The target is an archaeal ACT domain protein, and the binder is a 66-residue minibinder built on two helices.

Target sequence: MATISNIGELLKKMQPELRDGKFYFCSVEPSQLMSLASLLDCVLCIQREKEGLSVVFSEDAKESMETICSKKIIGPFALITLNVHSDLLAVGFLAKITAALAKEGISANAMSAYHHDHLLVPYGLKGDAMGALKALGN

Starting binder: GHHDKEEQKRRLLAAFMQMLEIFLEQVQEAKEKGEFGEEEKEEAERQLEEMVRAFEEQMERIRRRQ

Predicted starting complex, target first:
């Protein structure tokens, strides 16, 4: 379990970076997995769920994905990278971040990667999200 | 830049590994249901080759960016 001082250091050292472009989210039927093979450089995440394949992708793939997705495409989102390595011991780090964004009325989806955590926020709220994240690091 | 190119390569590799994992799970499920004979095995091999070829083409495209 991370201590308050460990989380505080992570918040101070995180350097939120707003990535360029728009991102989208949709569901793909499992039988359409191979349709994603040529689009992977635009795919941020594929996750198998009970209801199908959940795919997060950049706007460059939006036209192609419109013919592949089985459900309505959701978006646009902005992607924010947290430039600090978050180990398992920093359990409260993402909780603090999502709570701070929620206080500002910003719904965020967190994605943990091996090296960095990422946030998807509604595109129109990207400035407010960056502001809230920077305030946490003060 | 160089950091952008390296990040793109990492993301592509991660997406490929996610796709590969799902593919292998689908194959395993077909085997468990008794739906994986010789024809299905040959199709799975073709699909795996296609996935690898597509991955390599996309990786090469990233490498050539300046």
């Amino acid at each position: 379990m991370a201590t308050i001082s460990n989380i505080g250091e992570l918040l101070k050292k995180m350097q939120p970076e707003l990535r360029d472009g728009k991102f989208y989210f949709c569901s793909v039927e499992p039988s359409q997995l191979m349709s994603l093979a040529s689009l992977l450089d635009c795919v941020l995440c594929i996750q198998r769920e009970k209801e199908g394949l959940s795919v997060v992708f950049s706007e460059d793939a939006k036209e192609s994905m419109e013919t592949i997705c089985s459900k309505k495409i959701i978006g646009p989102f902005a992607l924010i990278t947290l430039n600090v390595h978050s180990d398992l011991l920093a359990v409260g780090f993402l909780a603090k971040i999502t709570a701070a964004l929620a206080k500002e009325g910003i719904s965020a989806n967190a994605m943990s990667a091996y090296h960095h955590d990422h946030l998807l926020v509604p595109y129109g709220l990207k400035g407010d999200a960056m502001g809230a994240l920077k305030a946490l690091g003060n | 830049g160089h950091h952008d190119k390296e990040e793109q390569k990492r993301r592509l590799l991660a997406a490929f590994m996610q796709m590969l994992e799902i593919f292998l799970e689908q194959v395993q499920e077909a085997k468990e249901k008794g739906e994986f004979g010789e024809e299905e095995k040959e199709e799975a091999e073709r699909q795996l080759e296609e996935m690898v070829r597509a991955f390599e083409e996309q990786m090469e495209r990233i490498r050539r960016r300046q």

The target site is a hydrophobic patch formed by helical L33, M34, L36, A37 and L40 and strand residues I46 and L53, with charged R19, D41 and R48 around it. The binder's first helix lays L12, A15, F16, M19, I22 and F23 across the patch, while its second covers target M34 and A37 and reaches D41.

All structures and outcomes here come from computation, with nothing measured at the bench. Each step changes the parent, meaning the best binder so far.

If E7H, F16M and E25D are made, binding is likely to be comparable. H7 gives up the salt bridge to target R19, M16 still touches target L40, and the shorter D25 still pairs with target R48. Preserving the chemistry at 16 and 25 may be enough, and the R19 bridge looks dispensable. The parent stays.

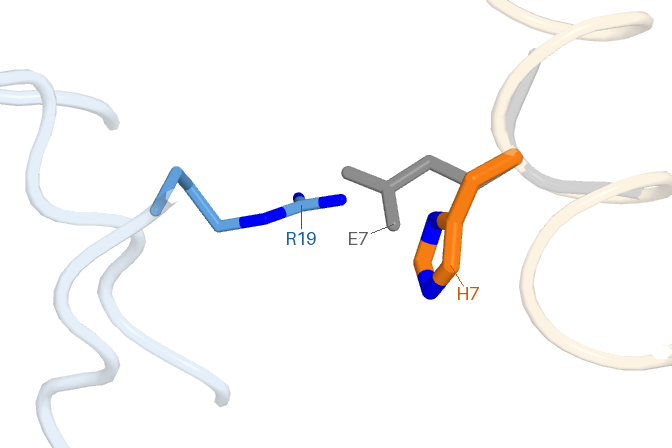
E7H beside target R19, with the old side chain in gray, the new one in orange and target residues in blue. In every panel, a dashed line is a polar contact in that particular model; the text goes by what most predictions agree on, which may be fewer bonds.

Following Q26M and Q66N, the complex shows improved predicted binding. Binder 26 trades a hydrogen bond to the backbone of target P30 for nonpolar contact with that proline. Residue 66 has no lasting target contact in either form, so methionine is the likelier cause, though it is not tested alone. Both changes enter the parent.

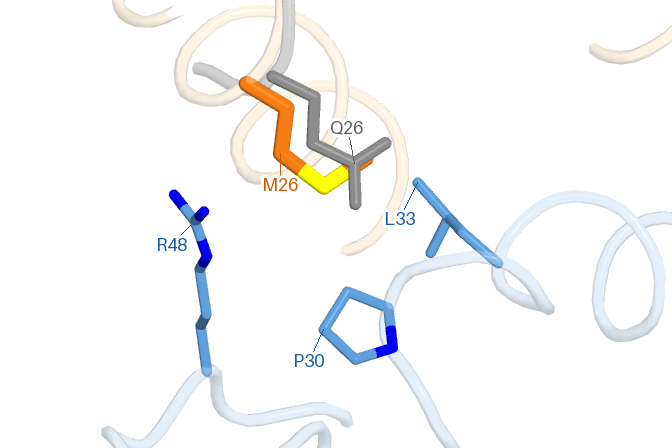
Q26M with target P30, L33 and R48.

Upon M26R and R61K, the complex is predicted to form far less readily. No reliable placement emerges, so the new contacts are unknown. Arginine at 26 could bring positive charge near target R48, and lysine may not reproduce binder R61's salt bridge to target D41. Neither change is kept.

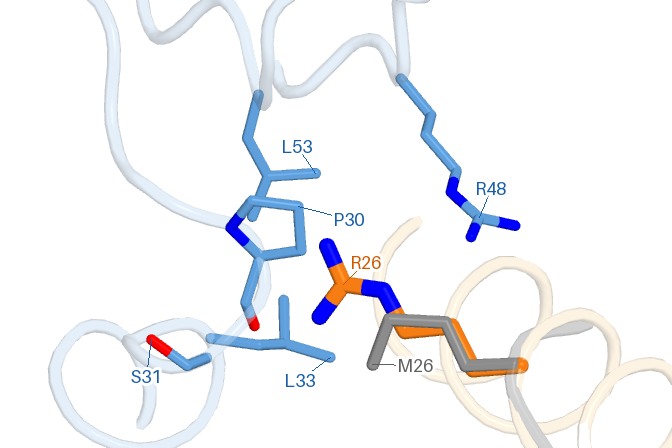
M26R overlaid on the parent's pose, near target P30, L33 and R48.

Let's talk about L12T and F16I. They badly hurt predicted binding and leave the binder's position uncertain. In the parent both residues rest against target L40, and L12 also touches D41. The smaller, beta-branched replacements may cover L40 poorly and are less suited to a helix. The pair is dropped.

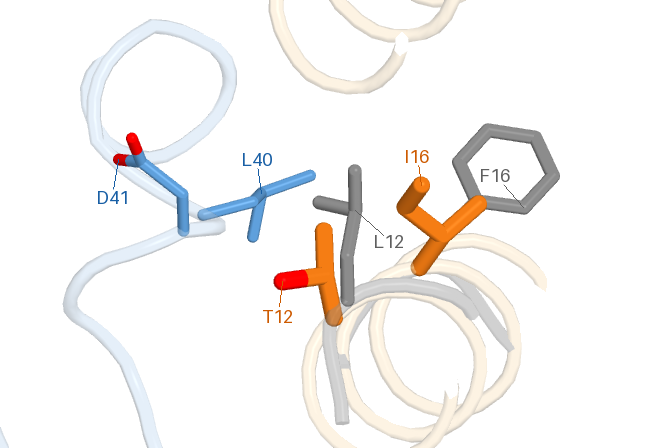
L12T and F16I with target L40 and D41.

If F23V and R61Y are made, binding is likely to be much poorer. V23 only grazes target L33, where the phenylalanine sat firmly, and Y61 loses the bridge to target D41. Binder I22 also leaves L33, and the salt bridges from binder E25 to target R48 and binder R65 to D41 disappear. The loosening seems to span the site, and the parent stands.

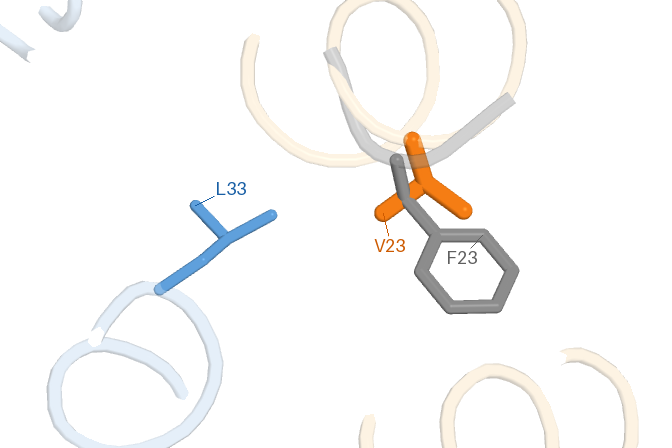
F23V beside target L33.

Following M19G and M26Y, the model shows severely impaired binding, with no dependable pose. Glycine removes the side chain that covered target L33, A37 and L40, probably leaving a gap and a floppier helix. Tyrosine may also fit against target P30 less easily than methionine. Both are discarded.

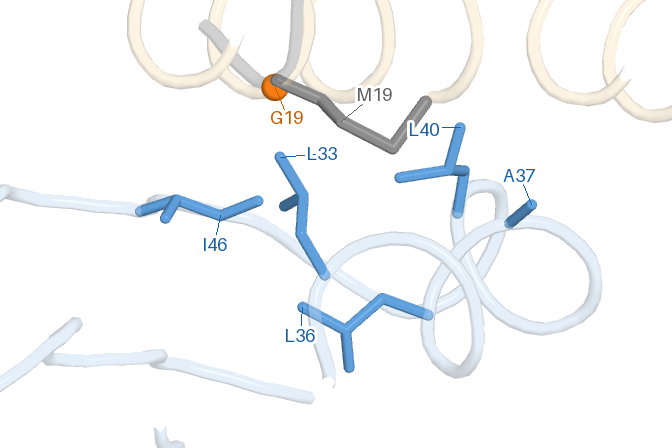
M19G with target L33, L36, A37, L40 and I46.

Upon R11N, A15R and M19W, the complex is expected to form less readily. N11 loses contact with target L44, while R15 reaches that residue and hydrogen-bonds to its backbone. W19 bonds to the backbone of target L33 and touches L33 and M34, but no longer covers A37 or L40. Binder F16 loses L40 too, and M51 shifts from M34 to A37 and L40. The added bulk may disturb the central fit more than new hydrogen bonds can repay. The parent is retained.

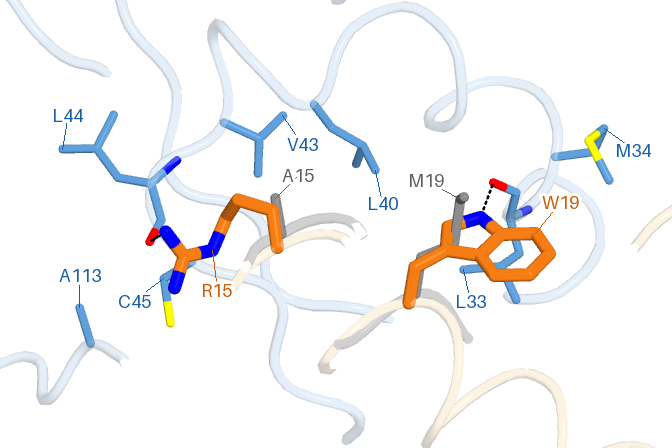
M19W and A15R with target L33, M34, L40, V43 and L44.

Let's talk about F16W, M19I and R61V. They sharply weaken predicted binding, and the binder finds no convincing placement. The residues at 16 and 19 remain hydrophobic but change shape around target L40, while valine cannot form a salt bridge with target D41. Any of these could be responsible, and none is carried forward.

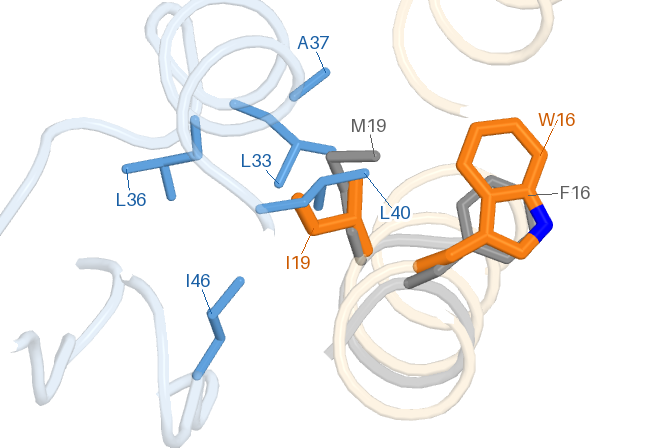
M19I and F16W with target L33, A37, L40 and I46.

If R10E and M51I are made, binding is likely to be better. I51 keeps the contact with target M34, and binder M19, which lost that contact in the second step, regains it. E10 gives up arginine's contact with target H115, and binder R65 loses its bridge to target D41. A snugger fit around M34 is plausible, but the contacts do not settle the cause. This variant becomes the parent.

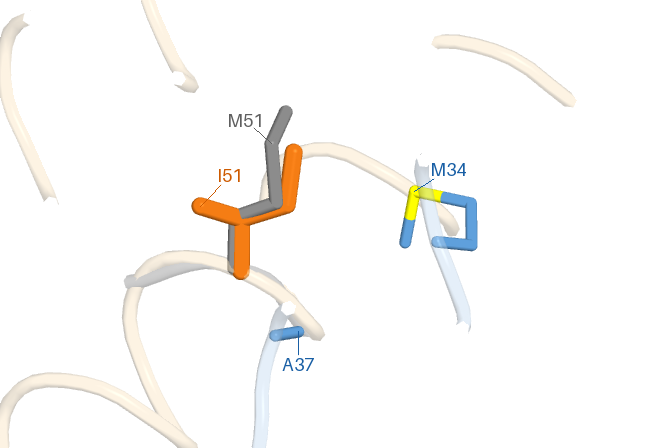
M51I with target M34 and A37.

Following M19N and A54L, predicted binding is heavily impaired and the pose is unresolved. Asparagine puts a polar amide where methionine met target L33, M34, A37 and L40. Leucine may be too large where binder A54 sits against target A37. The pair is set aside.

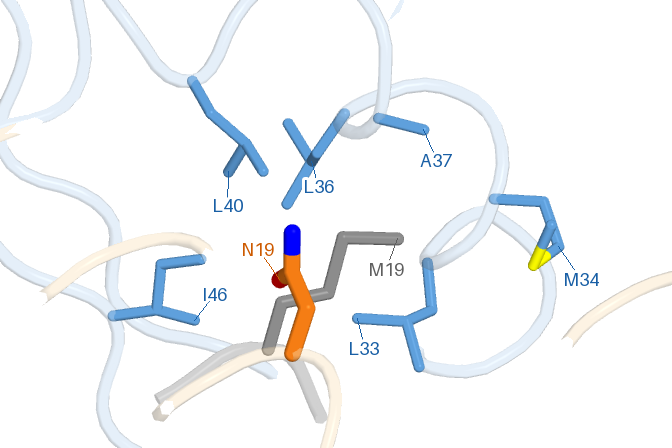
M19N overlaid on the parent's pose, among target L33, M34, A37 and L40.

Upon E7Y and Q18H, the complex is predicted to form about as readily. Y7 leans against target R19 in place of the salt bridge. H18 preserves the hydrogen bond to the backbone of target I46 and adds contact with C45 and I46. These and other new contacts, including binder R11 with the backbone of target D41, bring no clear gain, so the parent stays.

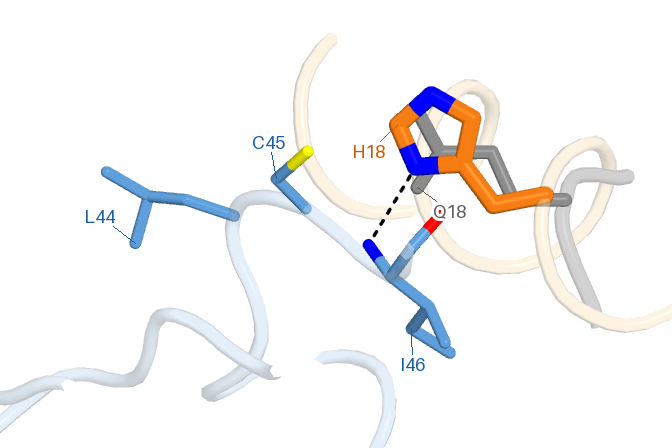
Q18H with target L44, C45 and I46.

Let's talk about G1W, M19S and A54L. They greatly reduce predicted binding, leaving no trustworthy pose. Binder G1 had no lasting target contact, so suspicion falls on the small, polar serine facing the hydrophobic patch and on possible crowding of target A37 by L54. A54L again accompanies a polar residue at 19, so their effects cannot be separated. All three are dropped.

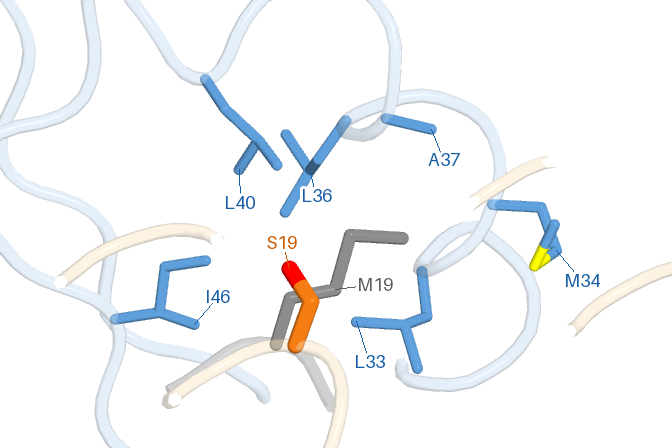
M19S overlaid on the parent's pose, among target L33, M34, A37 and L40.

If A14H, M19L and L48R are made, binding is likely to improve. L19 keeps target L33 and L40 and exchanges M34 and A37 for L36 and I46, while binder Q18 settles against target C45 and I46. H14 only brushes target L44, and binder residue 48 makes no lasting target contact before or after. Leucine's fit between the target's helix and strand is the most plausible explanation, though it is not isolated. All three join the parent.

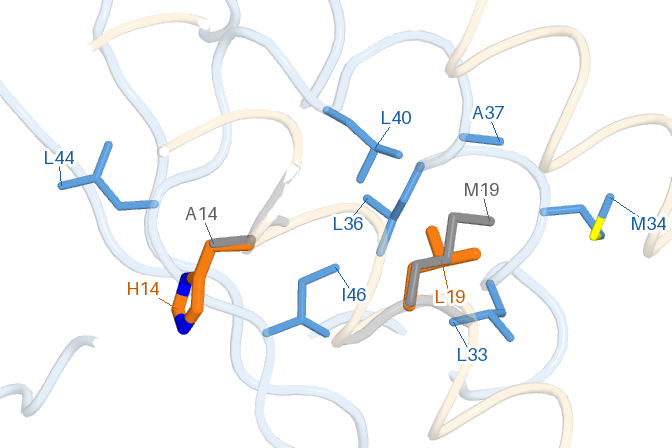
M19L and A14H with target L33, L36, L40, L44 and I46.

Following E7V, E10M and I51V, the modelled complex shows greatly impaired binding. V7 loses the bridge to target R19, and residue 10 only skims target H115 in either form. V51 still touches target M34, but binder E50 loses M34 and binder F23 loses L33. Since earlier steps tolerated losing the R19 bridge, the shorter side chain at 51 is a reasonable suspect. The parent is unchanged.

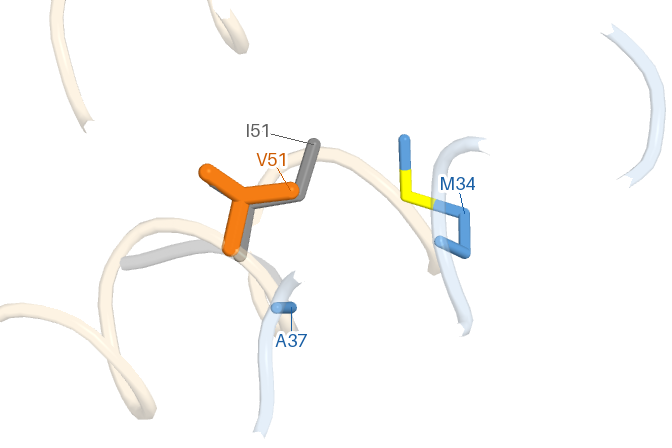
I51V with target M34 and A37.

Upon R11Q and K31A, the complex is expected to form as readily as before. Q11 removes a positive charge close to target R19 and touches target L44, while binder 31 stays off the interface. The apparent repulsion seems to cost little, and neither change is adopted.

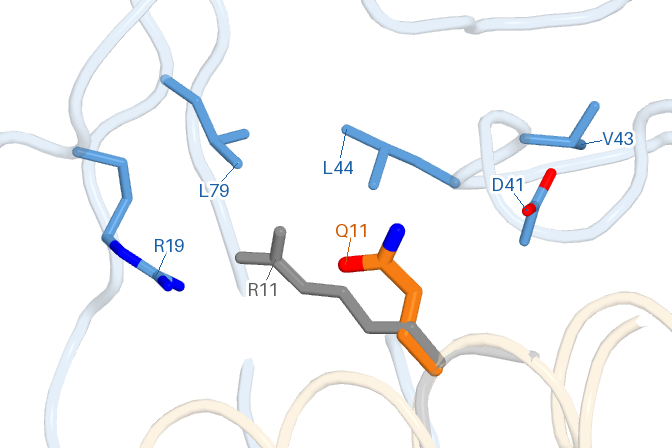
R11Q with target R19, D41, V43 and L44.

Let's talk about E6L and V52I. They leave predicted binding about the same. Neither position has a lasting target contact before or after, so the added hydrophobic surface probably has nothing on the target to engage. The parent stays.

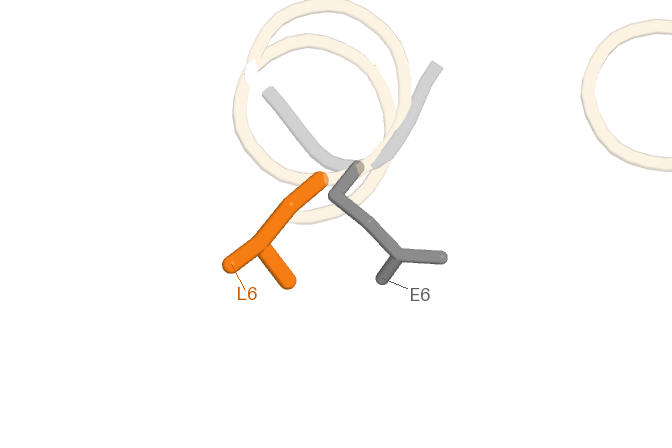
E6L, with no target residue close enough to be drawn.

The best design carries R10E, A14H, M19L, Q26M, L48R, M51I and Q66N. It is predicted to bind far better than the starting binder, with a confidently modelled interface.

Final binder: GHHDKEEQKERLLHAFMQLLEIFLEMVQEAKEKGEFGEEEKEEAERQREEIVRAFEEQMERIRRRN

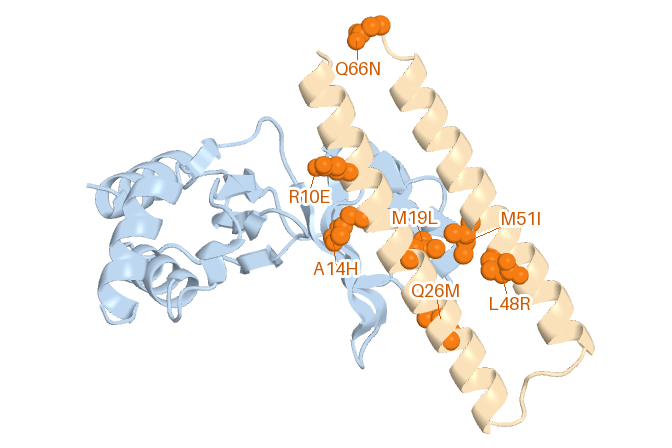
The final complex, with the target in pale blue, the binder in pale orange and side chains that differ from the start as orange spheres.

The predictions favor a closely fitted hydrophobic face, although every step combines changes and individual roles remain inferred. At its center, binder 19 does best as leucine against target L33, L36, L40 and I46, with methionine also workable. Around it, the favored binder has L12, A15 and phenylalanine or methionine at 16 over target L40, I22 and F23 over L33, M26 against P30, I51 against M34 and a small A54 against A37.

At the rim, the favored design has acidic residues at binder 25 and 29 facing target R48, and R61 facing target D41. Glutamine or histidine at binder 18 bonds to the backbone of target I46, and binder Q58 bonds to the backbone of target A37, L40 and D41. Binder 7 and 11 have some latitude.

The predictions disfavor variants with glycine, polar residues, isoleucine or tryptophan at binder 19, smaller side chains at 12, 23 or 51, isoleucine or tryptophan at 16, arginine or tyrosine at 26, leucine at 54, or a replacement for R61.